# Reading an Antibody Interface on a SnoaL-like Domain Protein

The starting design was an antibody Fv, a heavy and a light variable domain, modelled against a SnoaL-like domain-containing protein from Bacteria. Nothing here was measured in a laboratory: the structures are computed, and each effect was called from a structure prediction model's own assessment of the interface. Residues are numbered sequentially along each chain as shown.

Target sequence: MLRGSEAMLKLWQAYVKLHADGTPRTRHVISNPIIEIASGKLTATVRSYYTVLQASDRIALQVIAAGRYHDAFEKVDGRWRFSRRNYSMLDLKGNLTDHLLFPSA

Starting design: VH: EVQLQQSGAELVRPGASVKLSCKASGYDIEETTIHWVKQTPVHGLEWIGAIMVFFNYIVYNQKFKGKATLTADISSTTAYMELRSLTSEDSAVYFCISYSPIRNSEYWGQGTTLTVSS VL: DIVMTQSPSSLAVSAGEKVTLSCKSSQSLFRSQHNKYLLAWYQQKPGLSPTLLIYWAKPLNSGVPDRFTGSGSGTDFTLTITSVQAEDLAVYYCKQDYSGYTFGGGTKLEIK

This is the structural model for those sequences.
Amino acid sequence: MLRGSEAMLKLWQAYVKLHADGTPRTRHVISNPIIEIASGKLTATVRSYYTVLQASDRIALQVIAAGRYHDAFEKVDGRWRFSRRNYSMLDLKGNLTDHLLFPSA
Amino acid sequence: EVQLQQSGAELVRPGASVKLSCKASGYDIEETTIHWVKQTPVHGLEWIGAIMVFFNYIVYNQKFKGKATLTADISSTTAYMELRSLTSEDSAVYFCISYSPIRNSEYWGQGTTLTVSS
Amino acid sequence: DIVMTQSPSSLAVSAGEKVTLSCKSSQSLFRSQHNKYLLAWYQQKPGLSPTLLIYWAKPLNSGVPDRFTGSGSGTDFTLTITSVQAEDLAVYYCKQDYSGYTFGGGTKLEIK
Repeated sequence: MLRGSEAMLKLWQAYVKLHADGTPRTRHVISNPIIEIASGKLTATVRSYYTVLQASDRIALQVIAAGRYHDAFEKVDGRWRFSRRNYSMLDLKGNLTDHLLFPSA
Repeated sequence: EVQLQQSGAELVRPGASVKLSCKASGYDIEETTIHWVKQTPVHGLEWIGAIMVFFNYIVYNQKFKGKATLTADISSTTAYMELRSLTSEDSAVYFCISYSPIRNSEYWGQGTTLTVSS
Repeated sequence: DIVMTQSPSSLAVSAGEKVTLSCKSSQSLFRSQHNKYLLAWYQQKPGLSPTLLIYWAKPLNSGVPDRFTGSGSGTDFTLTITSVQAEDLAVYYCKQDYSGYTFGGGTKLEIK
């Protein structure tokens, strides 16, 4: 299970295509969060749906992916922080050719 | 220490299917992309496809669409390739390859020899 | 599709000699987002898996001897072995990873 903001940034930098304006040209829409706080109130889980929209010079505005996030949070010094996100539930695939770079060695 | 251990040699009949495995040890495959490559004397090294395990996103070489199916199981740290409707043309050595952008590291499995024969 | 062309297809040299292997791609392998040429070199000894020698055209993979040097840019790339050793007997492949993987046909290196 991946942890830490530095590791996540490296994956995004490797996999996510940036367009001429320096952005992925995507919009992520998160919906229907189900939040469960543990009895000790120091950890929580969130399940949600996501939808990714993209428009670029090559593709018209369209949904390119939809799936689910299963997230974990922990409370540290009175503040909630993100501890884990499972990205493997990419349920519905559209045209990802302008969003994800081909993985390279 | 990172290692990729592939499943043992397979002898199968034409028309059958086979599922080859590639088990990683020494780190979490979730951060990796797993590639599969076919090697024959005639065609050399041919890329079959890859699975970006983090996103569960798969890209195939067009030549192998419909022939190969790639999956990964994070909990067992194992990647799989299923080859269907086998013919003698599928006889080859198959390699899996792990690449981690976090570590900037690449590892090859030892290869699995597949023989398709009547 | 990107075509990778290696030359020569084979050669034989004496130990200690300098060897230069060529790899050409049908299009540029430069990925501007990462400022890298997405070209790698591999060594495959008989009966073994390929091993990575050089990534991004130039940097040596960990554990690779200094006698191996990668060079080139754009579409033309070179692997140089400055003092060939007996253990360098292998087939050498280049590979692009700009769009899928494509391997070259390989160069078989023999030591006289």

The heavy chain did most of the work. Its CDR-H2 residues F54, F55 and Y57 lay on a largely apolar surface made by target residues L2, M8, L11, Y15, Y87, L96 and L100. In CDR-H3, P101 and I102 met the target helix around A7, L11 and Y15, while Y99 reached the C-terminal S104 and A105. Target F102 sat among heavy H35, W47 and V59 and light Y101. The light chain contributed mainly polar contacts: Q33 and H34 made hydrogen bonds to the target backbone near its helix end, and D97 made one to the backbone of A105.

## Heavy I102F

This CDR-H3 substitution exchanged a branched aliphatic side chain for an aromatic one, and its predicted effect was negative. I102 had packed on target A7, K10 and L11; F102 kept only A7, and neighbouring heavy P101 lost its contact with L11. The larger ring was probably harder to accommodate against the helix. The starting design remained the incumbent.

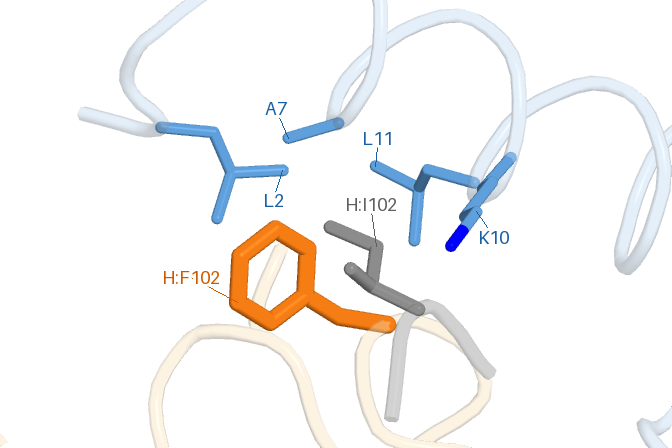
Heavy I102F in close-up, with the old side chain in gray, the new one in orange and target residues L2, A7, K10 and L11 in blue. These views use one predicted model apiece and draw its polar contacts as dashes; the discussion ignores those that don't recur across predictions.

## Heavy F55Y

Adding a hydroxyl to this CDR-H2 ring was predicted to be harmless, with no clear change from the incumbent. Y55 still packed on target Y15 and L100, and added L90. Nearby, heavy Y57 gave up its contact with K93 while the backbone of heavy N56 gained a hydrogen bond to that lysine. The aromatic ring, common to both residues, likely preserved most of the packing. The substitution was not carried forward.

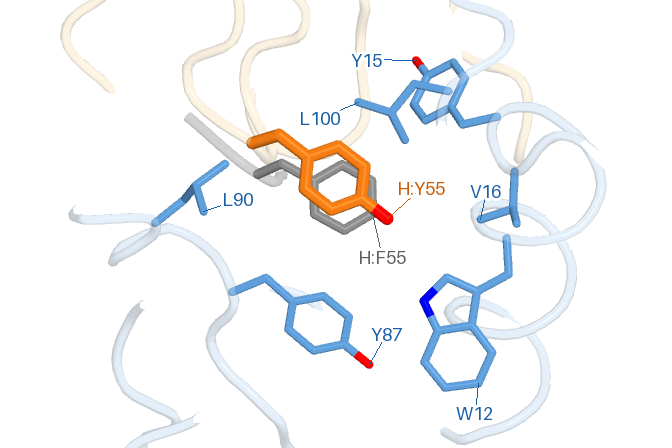
Heavy F55Y in close-up, beside target residues Y15, Y87, L90 and L100.

## Heavy F54I / light Y98L

One substitution lay in CDR-H2, the other in CDR-L3, and together they were predicted to be helpful; this design became the incumbent. Heavy F54 had touched target L2, M8, L11 and Y87, whereas I54 kept M8 and Y87. Light position 98 only grazed F102, before and after. Light R31 gained packing on L101. The contact list, shorter at position 54, does not explain the improvement, and the pair leaves the credit undivided.

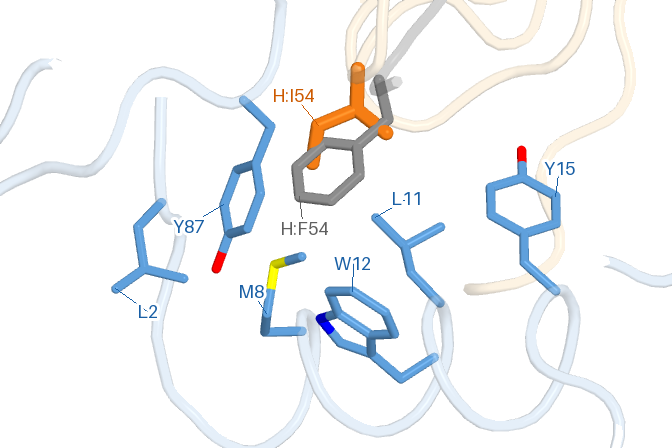
Heavy F54I in close-up, with target residues L2, M8, L11, Y15 and Y87.

## Heavy D28S / heavy A50S

Predicted binding was about level with the incumbent after these two changes to serine. In the incumbent, neither D28 in CDR-H1 nor A50 in CDR-H2 held a steady contact with the target. S28 found none either, while S50 packed on target F102, and the backbone of heavy E31 gained a hydrogen bond to Y15. These small gains brought no clear predicted benefit, and the incumbent stood.

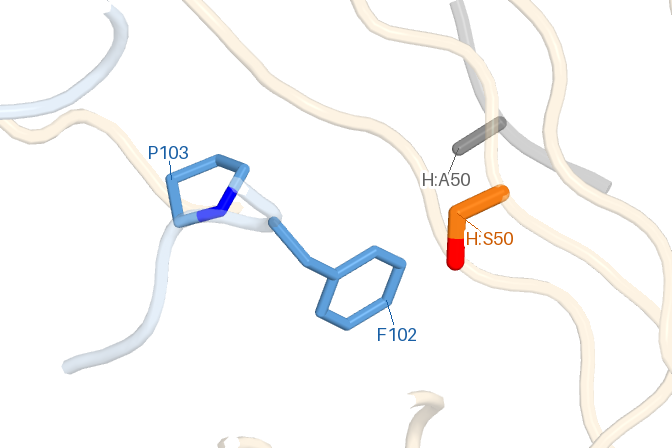
Heavy A50S in close-up, near target residues F102 and P103.

## Light L98R / light S99I

Here CDR-L3 received a charged residue and an aliphatic one, with a neutral predicted effect. L98 and S99 had each made only slight contact with target F102, and their replacements made no steady contact at all. With so little at stake in either place, the indifference is unsurprising. The incumbent was retained.

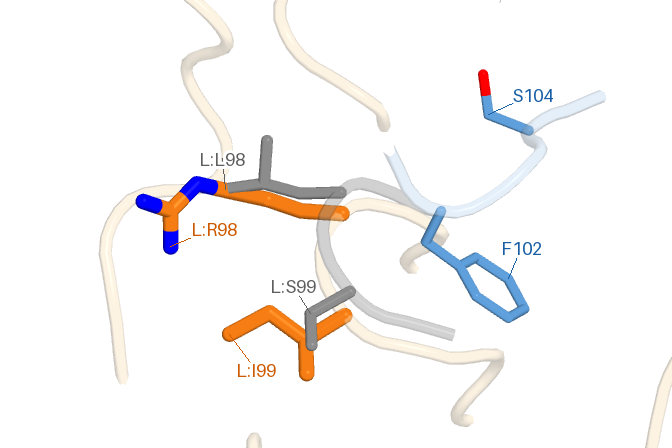
Light L98R and S99I in close-up, with target residues F102 and S104.

## Light L60R

This CDR-L2 substitution was predicted to make no real difference. L60 had no steady contact with the target, and neither did R60. Even a change from apolar to positively charged probably counted for little at a position away from the interface. The incumbent was unchanged.

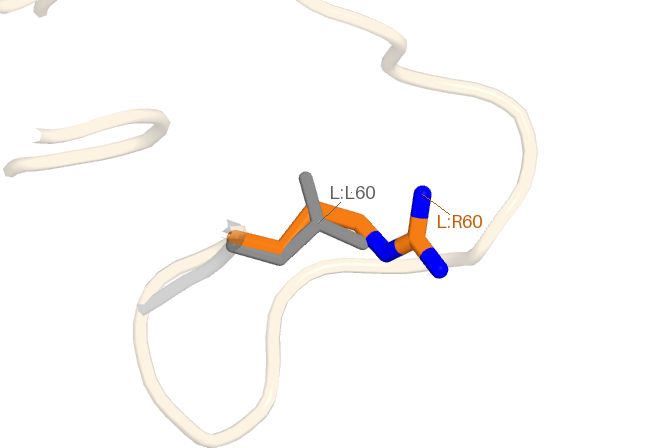
Light L60R in close-up, with no target residue close enough to be drawn.

## Heavy Y57E / light S99W

Predicted binding was weaker than the incumbent's when these CDR-H2 and CDR-L3 substitutions were combined. Heavy Y57 had packed on target L90, K93, L96 and L100. E57 formed a salt bridge with K93 but lost the packing on the three leucines. Light W99 made no steady contact. A small acidic side chain is a poor replacement for an aromatic one on an apolar patch, which may account for the loss, though the pair was not separated. The incumbent was kept.

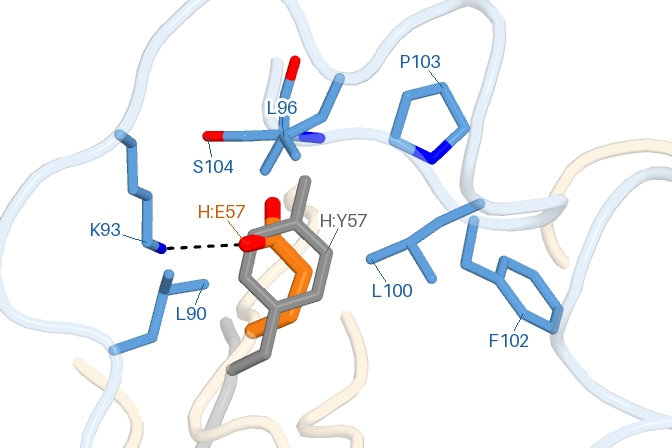
Heavy Y57E in close-up, with target residues L90, K93, L96 and L100.

## Light D97S

Replacing this CDR-L3 aspartate with serine had a positive predicted effect, and the design became the new incumbent. D97 had packed on target F102 in the previous incumbent; S97 instead formed a hydrogen bond to S104. Heavy T33 exchanged its hydrogen bond to Y15 for packing on Y15 and F102. A plausible reason is that the small, neutral serine suits this surface better than a charged group with no basic partner among its contacts.

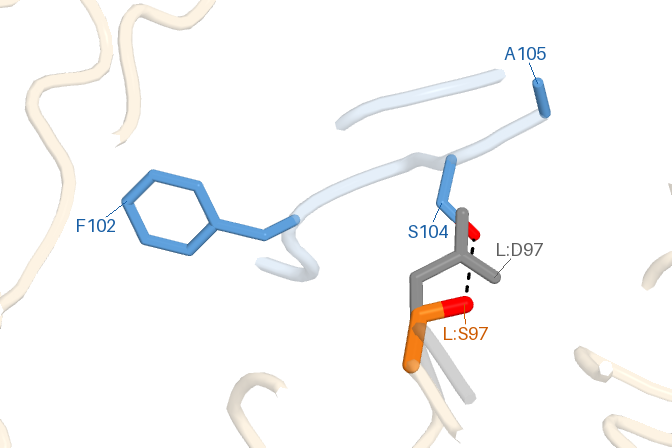
Light D97S in close-up, with target residues F102, S104 and A105.

## Heavy Y99F

Removing the hydroxyl from this CDR-H3 tyrosine was predicted to be harmless, leaving the design roughly equal to the incumbent. Both side chains packed on target P103, S104 and A105. The shared ring probably supplies what matters here, since the hydroxyl made no listed hydrogen bond to the target. Y99 stayed in the incumbent.

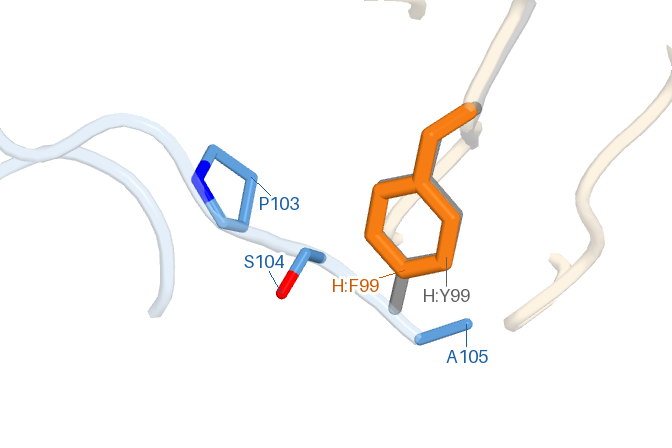
Heavy Y99F in close-up, with target residues P103, S104 and A105.

## Heavy I102V

At the CDR-H3 position tried earlier with phenylalanine, valine gave a neutral predicted effect. I102 packed on target A7 and K10 in the incumbent; V102 held both and also touched L11. A compact, branched aliphatic side chain evidently remained compatible with the helix in the model. Isoleucine was retained.

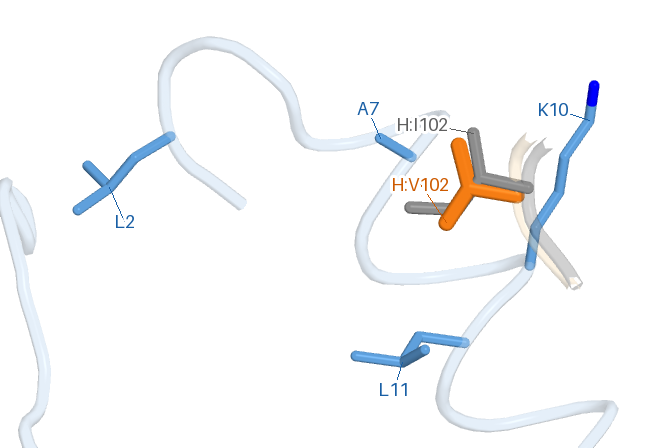
Heavy I102V in close-up, with target residues L2, A7, K10 and L11.

## Light Y55A

Cutting this framework tyrosine down to alanine left predicted binding essentially unchanged. Y55 had packed on target A105, and A55 still did, joined by heavy E106. The large ring therefore seems to have added little at this edge of the interface. The incumbent kept its tyrosine.

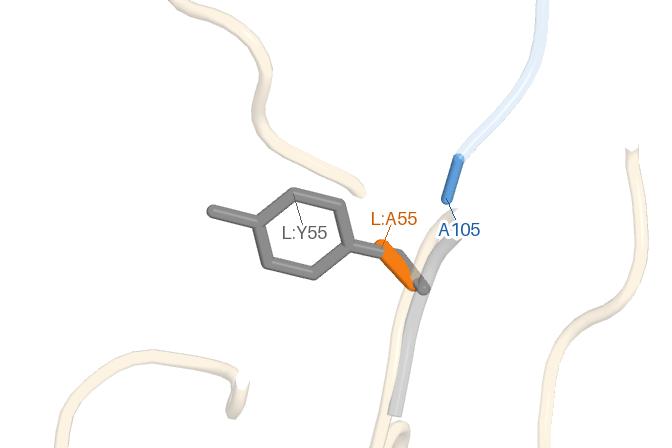
Light Y55A in close-up, beside target residue A105.

## Heavy T33A / heavy M52Y

This pair, in CDR-H1 and CDR-H2, was predicted to be harmful. T33 had packed on target Y15 and F102, but A33 only grazed Y15. M52 had packed on Y15, L100 and F102; Y52 kept Y15 and F102 without L100. Heavy F55 also lost L100, and heavy A50 lost F102. Reduced apolar packing may explain the result, but the two substitutions cannot be judged apart. The incumbent stood.

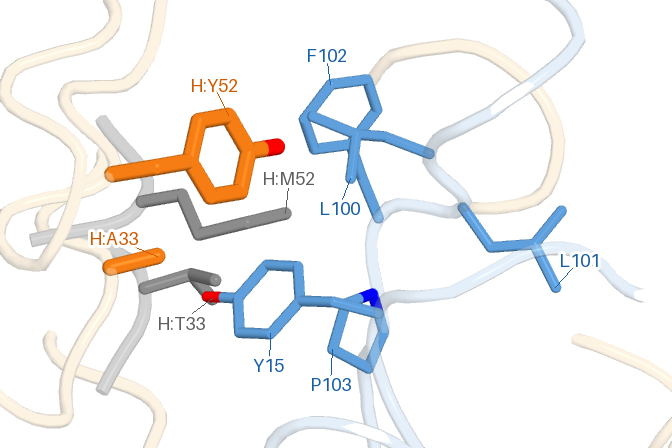
Heavy T33A and M52Y in close-up, with target residues Y15, L100, F102 and P103.

## Heavy I54V

Shortening this CDR-H2 side chain by one carbon had no clear predicted effect. I54 had packed on target L11, Y15 and Y87, while V54 kept the two tyrosines and exchanged L11 for L2. Both are branched and apolar, which probably explains the tolerance. Isoleucine remained in the incumbent.

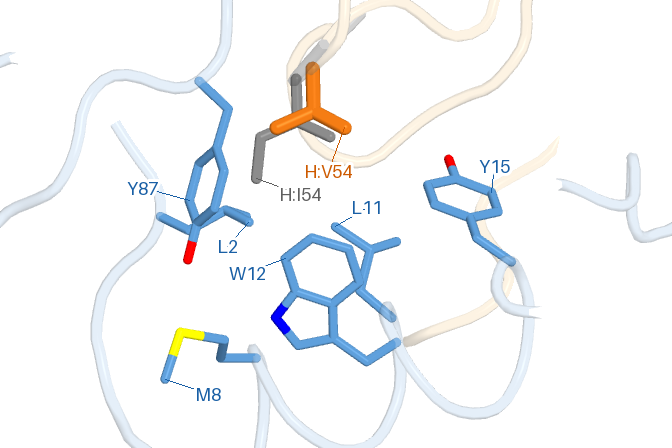
Heavy I54V in close-up, with target residues L2, L11, Y15 and Y87.

## Heavy F55I

Predicted binding was stronger with isoleucine in place of this CDR-H2 phenylalanine, and the design became the incumbent. F55 had packed on target W12, Y87 and L100; I55 kept W12 and Y87 but not L100. The contacts alone do not account for the gain. They show only that a smaller, still apolar side chain could serve beside these aromatic residues.

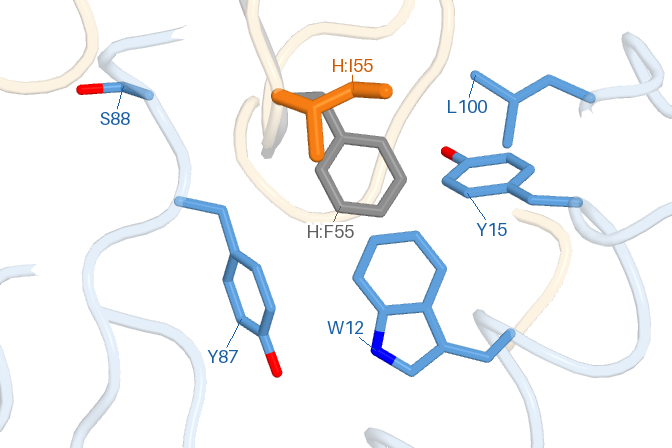
Heavy F55I in close-up, with target residues W12, Y15, Y87 and L100.

## Heavy T33A / heavy I54F

Combining the CDR-H1 alanine with a return to phenylalanine in CDR-H2 had a negative predicted effect. T33 lost its packing on target Y15 and F102, and A33 touched P103 instead. F54 exchanged M8 for L2 but otherwise kept the contacts of I54, including the backbone-to-backbone hydrogen bond with S88. Light W56 lost its hydrogen bond to the backbone of S104. The design does not show which substitution was responsible, and the incumbent was kept.

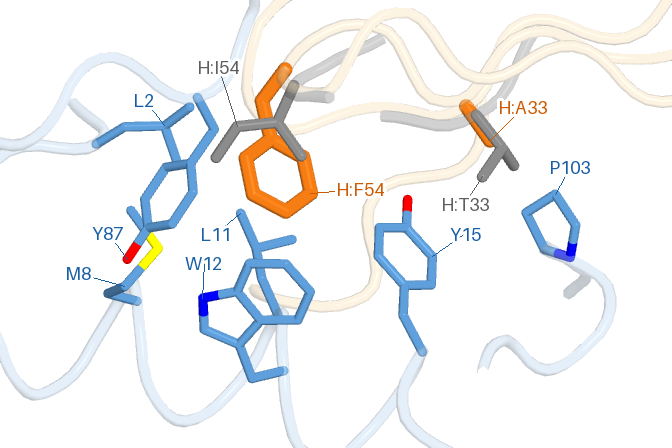
Heavy T33A and I54F in close-up, with target residues L2, M8, L11, Y15 and Y87.

## Heavy M52G

Removing this CDR-H2 side chain was predicted to be harmful. M52 had packed on target Y15, L100 and F102, whereas G52 only grazed Y15 and F102. Heavy P101 lost its contact with Y15 as well, and light R31 lost its hydrogen bond to the backbone of F102. Glycine has no side chain to fill the space, the likeliest reason for the decline. M52 was retained.

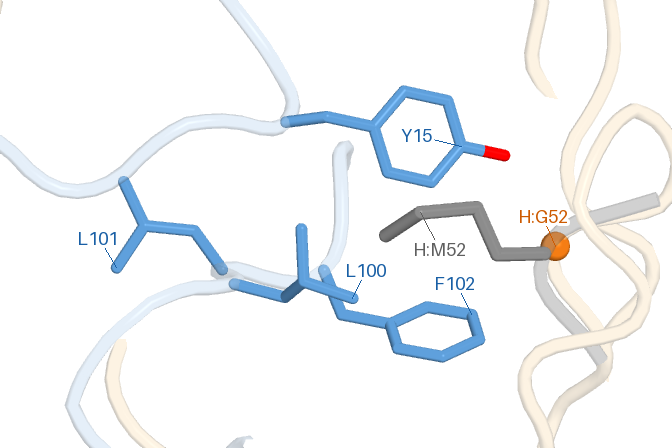
Heavy M52G in close-up, with target residues Y15, L100 and F102.

## The best design

The overall best was the design that arose with heavy F55I. It carried heavy F54I and F55I with light D97S and Y98L, and was predicted to be far better than the starting design, with a confidently modelled interface.

Final design: VH: EVQLQQSGAELVRPGASVKLSCKASGYDIEETTIHWVKQTPVHGLEWIGAIMVIINYIVYNQKFKGKATLTADISSTTAYMELRSLTSEDSAVYFCISYSPIRNSEYWGQGTTLTVSS VL: DIVMTQSPSSLAVSAGEKVTLSCKSSQSLFRSQHNKYLLAWYQQKPGLSPTLLIYWAKPLNSGVPDRFTGSGSGTDFTLTITSVQAEDLAVYYCKQSLSGYTFGGGTKLEIK

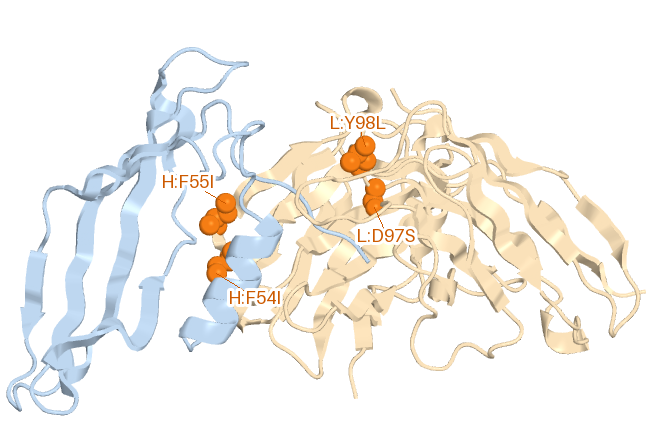
The whole final complex, with the target in pale blue, the binder in pale orange and the side chains that differ from the start as orange spheres.

## What this target wants from a binder

The predictions favor an apolar heavy-chain surface against target Y15, Y87, L100 and F102. At heavy 55, isoleucine was preferred to phenylalanine, and tyrosine offered nothing over phenylalanine. At heavy 54, isoleucine and valine looked equivalent; phenylalanine appeared less suitable, but it was compared only alongside other substitutions. Heavy 52 needs a real side chain: methionine served, glycine did not, and tyrosine remains unresolved because it came with T33A. Threonine at heavy 33 is worth keeping, since both designs with alanine there fared worse, though neither isolated it.

Against the helix, heavy 102 favors a compact branched aliphatic residue over phenylalanine. Heavy 57 is best left as tyrosine over the leucines near K93; glutamate is a doubtful choice despite its salt bridge, with the caveat that it was tried in a pair. An aromatic ring at heavy 99 suits the C-terminal segment, with or without its hydroxyl.

On the light chain, position 97 favors small, neutral serine over aspartate. Positions 55, 60, 98 and 99 looked permissive in the changes that left the prediction level, so they offer room for other design goals. Light R31, Q33, H34 and W56 make hydrogen bonds to the target backbone in the final model; they were never varied, so their importance is untested, and keeping them is the cautious choice.